The target is an SCP2 sterol-binding domain-containing protein from an Acidimicrobiia bacterium: MTAQFLSDEWFEAANTALAADDGFQSAATGTELVLQFNVTDGPQGERHYTLVLDGEGGSVASGTHDDPDATITNNYDTAVAISKGDLNVQTAFITGKVKVDGNMAKIMMNVGALNAFASALSGLDASY

The starting design is a 74-residue helical minibinder: SEEELREFLEEFRRKYPEVYDEAERLARRYAEDPSSLGEIIRFLERLAERMSHEEQYDVFRAMLILMYFEKRKQ

The predicted pose of the binder on its target:
Amino acid sequence: MTAQFLSDEWFEAANTALAADDGFQSAATGTELVLQFNVTDGPQGERHYTLVLDGEGGSVASGTHDDPDATITNNYDTAVAISKGDLNVQTAFITGKVKVDGNMAKIMMNVGALNAFASALSGLDASY
Amino acid sequence: SEEELREFLEEFRRKYPEVYDEAERLARRYAEDPSSLGEIIRFLERLAERMSHEEQYDVFRAMLILMYFEKRKQ
């Protein structure tokens, strides 16, 4: 079954893919980072989810976090483009397609882990 | 487009000439030696202590654009 992007089913598939992806696990090892993602203008309205890297691995969950290191906001079309690999994360930052609030230095320090996160999820079978 | 990135940098430079000069120097150094990333991190941390959240975002974006352009010169 193809999961709707950012649905509960999609988050379950995403967590399975993250756990199985050696590149992501390697990039997440030793990294402590909490990012809240806010995705606007999608077919299900505004969606929120949190990426947590706890030093040993990482996971995503629907919903907001009480104390994220940074909050990343972008519209649904941008989120889809990143998810499909059509838009590079760094390009999204420099072109202003994503808005960041919070600890910019921590984002800069961990761009590699963000790239690995996007890469690990690029193969998921999702509907948009 | 790259033209839009350059326009952003031109406006950024007019508003923050000293920050721009340091960011450009750091971007050039990083393009030559990626192990210098820590200098960029410390630069962003120092600026965060004295800038609003909107200013911090502009610096972050300018820093990334400068890193992008300097890397292409290598």

The site on the target is largely hydrophobic. Gln90, Phe93, Ile94 and Thr95 form one helical stretch, and Met104, Ala105, Ile107, Met108 and Met109 form another. Between them run a strand (Lys99, Val100, Asp101) and the loop residues Gly96, Val98 and Gly102. The binder meets this surface mainly with helices 3 and 4. All structures and outcomes here are computed predictions, untested by experiment. Each mutant is compared with the parent sequence, the best design up to that point.

L44V is predicted to loosen the binder's hold on the target greatly. Leu44, in helix 3, lies against target Ala105 and Met108, whereas the mutant yields no reliable binding arrangement. Valine is shorter and less suited to a helix, so it probably supports this contact poorly.

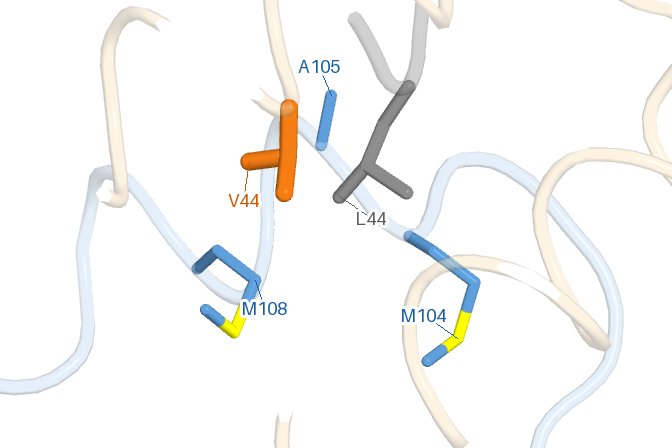
L44V beside target Met104, Ala105 and Met108, with the old side chain gray, the new one orange and target residues blue. Here and below, any dashes link polar atoms that lie close in one sampled model; the text goes by what most predictions agree on, which may be fewer bonds.

With L64F, interaction with the target is expected to be disfavoured. In helix 4, the phenylalanine touches target Phe93, Ile94 and Met108, just as leucine does. However, binder Ile40 loses target Met108, and binder Ile41 loses target Ala105 and Met109. The larger ring may shift the fit at the expense of helix 3.

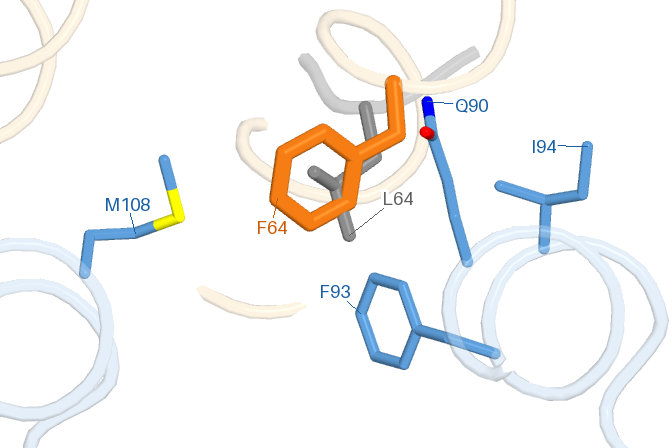
L64F with target Gln90, Phe93, Ile94 and Met108.

If the binder undergoes L5F, the complex is predicted to form far less readily. Leu5, in helix 1, rests on target Ile94, and phenylalanine also reaches Thr95. Binder Arg61 and Tyr68 lose their packing against target Ile94, however, suggesting that the ring crowds its neighbours.

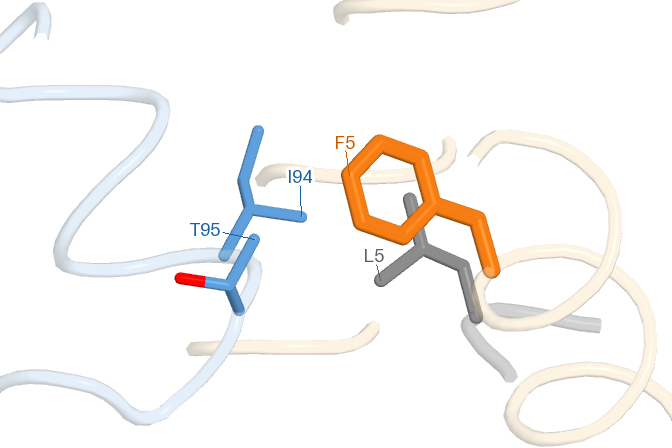
L5F with target Ile94 and Thr95.

F8Y is predicted to enhance affinity. Neither side chain at this helix 1 position touches the target consistently, so the contacts do not explain the effect of the added hydroxyl. The mutant becomes the parent sequence.

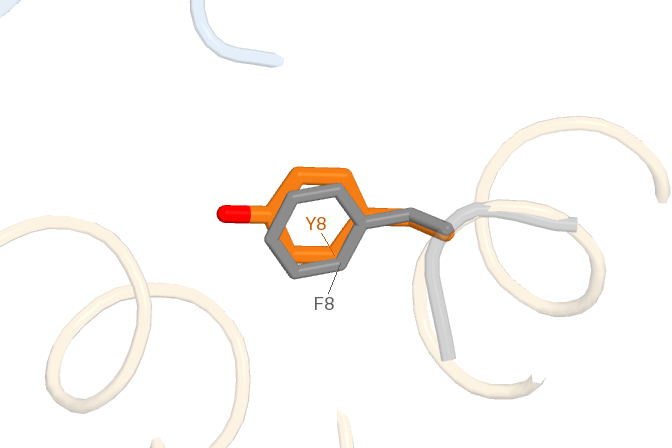
F8Y, with no target residue near enough to draw.

F60L gives a looser modelled hold on the target. Phe60, in helix 4, sits among target Phe93, Met104, Ile107 and Met108. Leucine keeps these partners and adds Val100, while binder Tyr57 loses target Met104. A broad aromatic face probably fills this hollow better than a smaller branched chain, even one that touches the same residues.

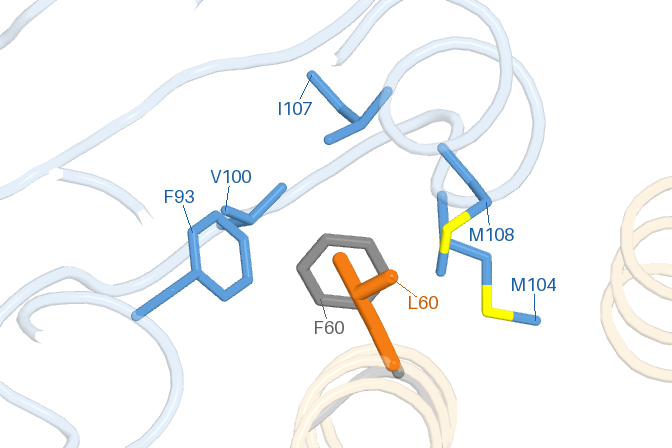
F60L among target Phe93, Val100, Met104, Ile107 and Met108.

Under M67W, the computed interaction is strongly disfavoured. Met67, in helix 4, leans on target Met108, but tryptophan gives up that contact and only grazes target Gln90. Binder Ile41 and Met63 also lose target Met108. The rigid indole seems unable to settle where a flexible methionine fits.

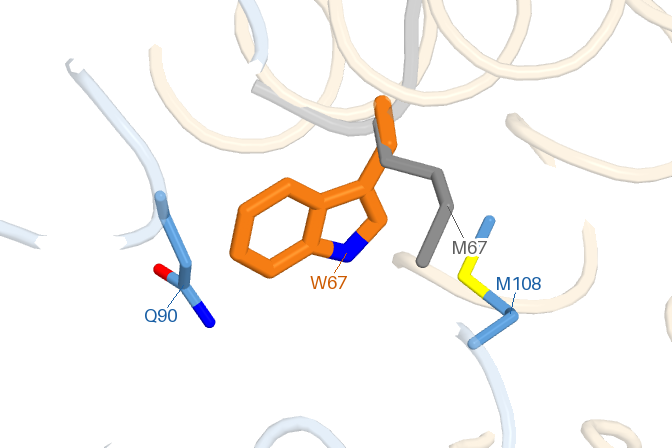
M67W with target Gln90 and Met108.

With I41V, the complex is expected to form more readily. Ile41, in helix 3, touches target Ala105, Met108 and Met109. Valine keeps Ala105 and Met109, and binder Leu37 takes up contact with target Met108. Removing a methyl group may let the helix seat more comfortably while keeping the surface nonpolar. I41V joins F8Y in the parent sequence.

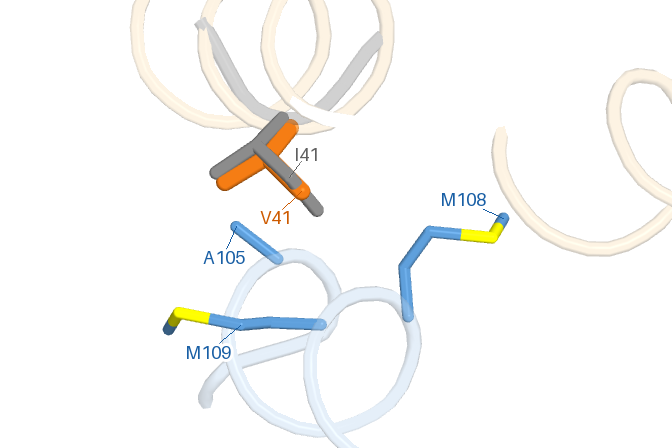
I41V with target Ala105, Met108 and Met109.

L47M is predicted to leave affinity about the same. This helix 3 position has no lasting contact with the target as either residue, and the exchange preserves its hydrophobic character. The parent sequence keeps leucine.

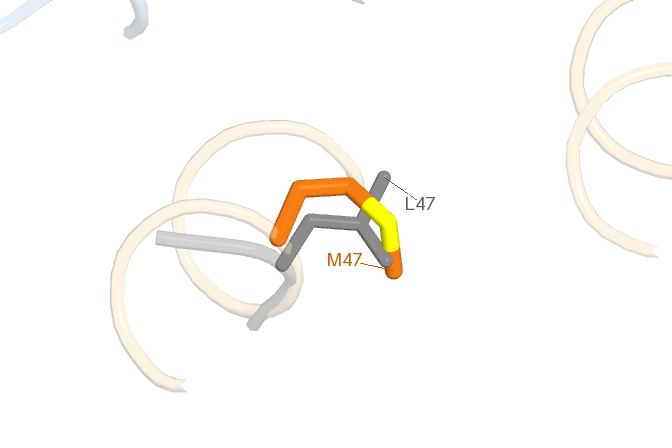
L47M, with no target residue close enough to show.

L64M loosens the predicted hold on the target. Methionine retains leucine's contacts with target Phe93 and Met108 and extends to Gln90. Meanwhile, binder Tyr57 loses both its hydrogen bond to the backbone of target Val98 and its contact with target Lys99. As with phenylalanine, a side chain that reaches farther here appears to disturb the fit elsewhere.

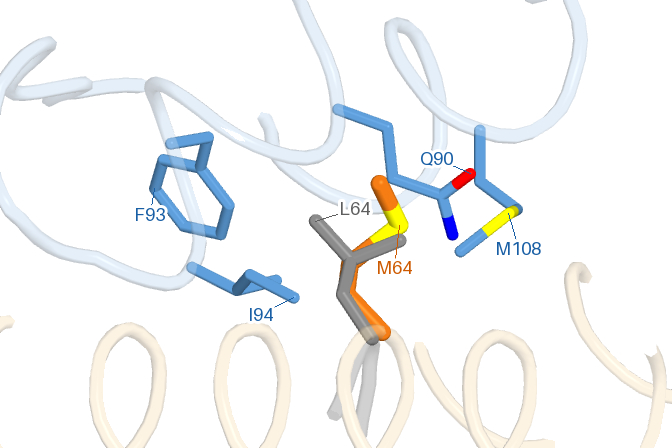
L64M with target Gln90, Phe93, Ile94 and Met108.

Under E10R, the modelled interaction is essentially unaffected. The change reverses a charge in helix 1, where neither residue steadily engages the target. Binder Val41 gains contact with target Met108, to no evident benefit, and the parent sequence stands.

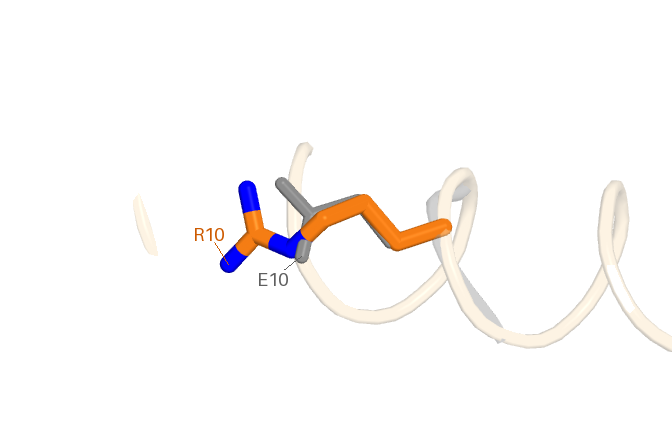
E10R, with no target residue within drawing range.

If the binder undergoes F60Y, the complex is predicted to form much less readily. Phenylalanine is surrounded by target Phe93, Met104, Ile107 and Met108, but with tyrosine the binder cannot be placed with any certainty. The likely cause is the hydroxyl, which needs extra room and a hydrogen-bond partner that these nonpolar side chains are ill suited to provide.

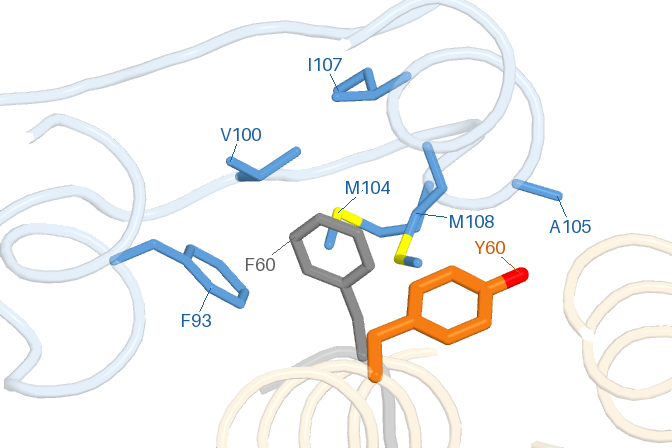
F60Y among target Phe93, Val100, Met104, Ala105, Ile107 and Met108.

L37K is predicted to reduce affinity sharply. Leu37, in helix 3, lies against target Met108, while lysine instead donates a hydrogen bond to the backbone of target Met109. That bond apparently cannot repay the loss of leucine's packing and the cost of a charge beside a hydrophobic patch.

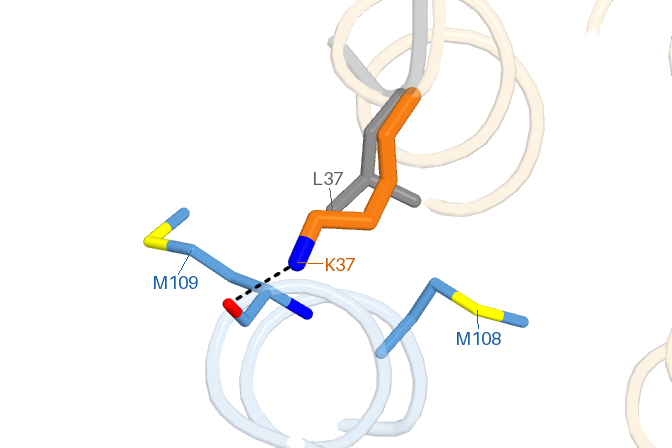
L37K with target Met108 and Met109.

L44I+R61I+M67E makes the computed hold on the target far looser. Ile44 only brushes target Ala105 and Met108, which leucine contacts fully. In helix 4, Arg61 hydrogen-bonds to the backbone of target Ile94 and Thr95; isoleucine cannot, and only skims target Phe93 and Ile94. Glu67 leaves target Met108 for faint contact with target Val111 and Asn115. Each change plausibly does harm, but their shares cannot be separated.

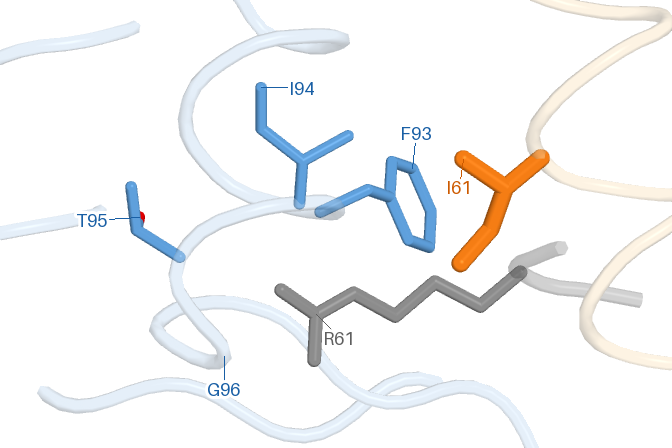
R61I, from the L44I+R61I+M67E mutant, with target Phe93, Ile94, Thr95 and Gly96.

Under E10R+E24L+H53R, interaction with the target is predicted to be favoured. Position 10 in helix 1 and position 24 in helix 2 have no regular target contact before or after. In helix 4, His53 hydrogen-bonds to target Asp101, whereas arginine forms a salt bridge with it and touches target Gly102. Charge pairing is an attractive explanation, especially as E10R alone makes little difference, but no mutant separates H53R from E24L. All three changes enter the parent sequence.

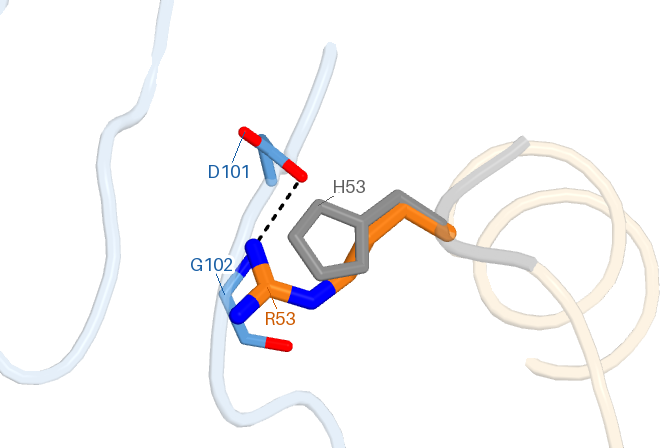
H53R, from the E10R+E24L+H53R mutant, with target Asp101 and Gly102.

With F60Y in this new parent sequence, the complex is again expected to form far less readily. Phe60 now touches target Val100 as well as Phe93, Met104, Ile107 and Met108, and tyrosine once more leaves the binder without a dependable position. The repetition strengthens the inference that this hollow does not accept a hydroxyl.

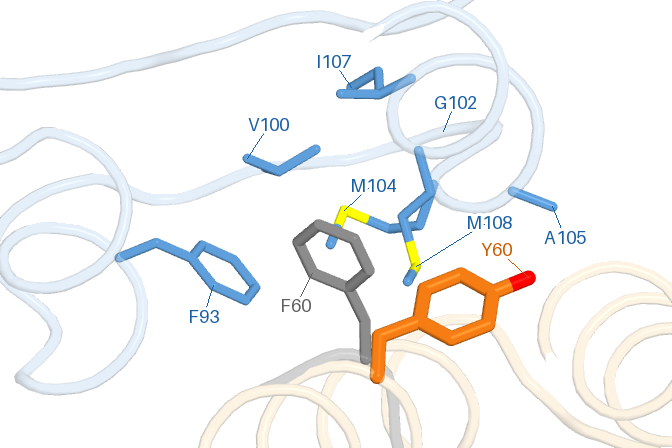
F60Y with target Phe93, Val100, Gly102, Met104, Ala105, Ile107 and Met108.

L64G is predicted to roughly preserve affinity. Glycine gives up leucine's contacts with target Phe93 and Met108 and makes only slight contact with target Ile94, while binder Met63 also loses target Met108. The contacts do not explain why this costs so little. Taken with L64F and L64M, the result suggests that position 64 tolerates empty space better than extra reach. The parent sequence retains Leu64.

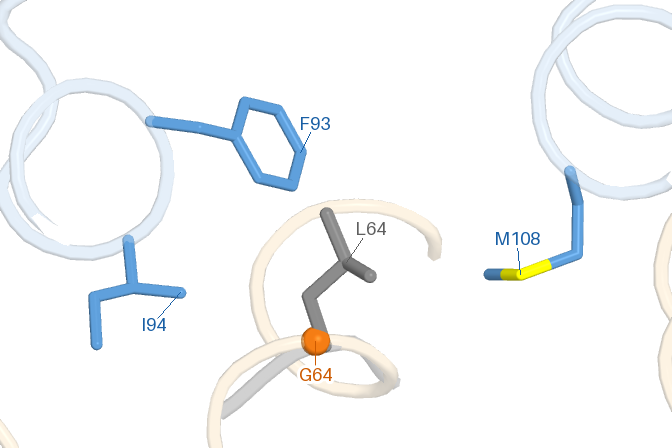
L64G with target Phe93, Ile94 and Met108.

The best design overall carries F8Y+E10R+E24L+I41V+H53R. It has a confidently modelled interface and is predicted to bind far better than the starting design: SEEELREYLREFRRKYPEVYDEALRLARRYAEDPSSLGEIVRFLERLAERMSREEQYDVFRAMLILMYFEKRKQ

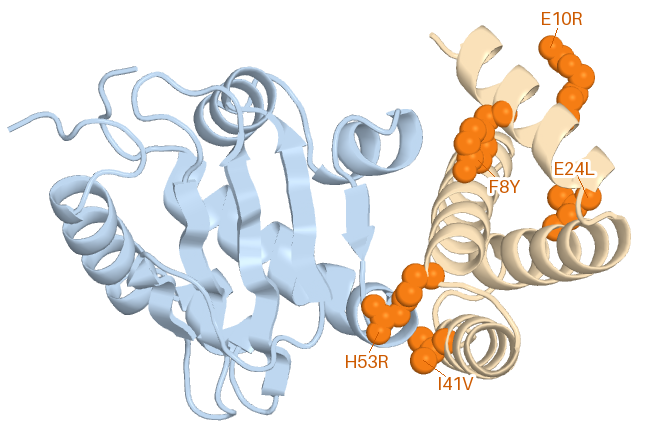
The whole final complex, with the target pale blue, the binder pale orange and the side chains that differ from the start as orange spheres.

For this target, the predictions favour a closely fitted nonpolar surface with polar contacts at its edge. At the centre, binder Phe60 supplies a plain aromatic ring to the hollow formed by target Phe93, Val100, Met104, Ile107 and Met108. Binder Leu37, Ile40, Val41, Leu44, Met63 and Met67 surround target Met108, with Val41 and Leu44 also covering target Ala105. Aliphatic side chains suit this region, and size matters: valine is preferred to isoleucine at 41, but leucine to valine at 44. Binder Leu5, Ile65 and Tyr68 cover target Ile94, while Leu64 touches target Phe93 and Met108 but appears dispensable.

At the edge, the favoured design has Tyr57 and Arg61 hydrogen-bonding to the target backbone, at Val98 and at Ile94 and Thr95 respectively, and Arg53 pairing with target Asp101, although the separate value of each is not established. Away from the interface, tyrosine is favoured at binder position 8. The predictions argue against larger rings at 5, 64 and 67, methionine at 64, leucine or tyrosine at 60, and lysine at 37. A new contact is of little use here if it unsettles the packing and hydrogen bonds already in place.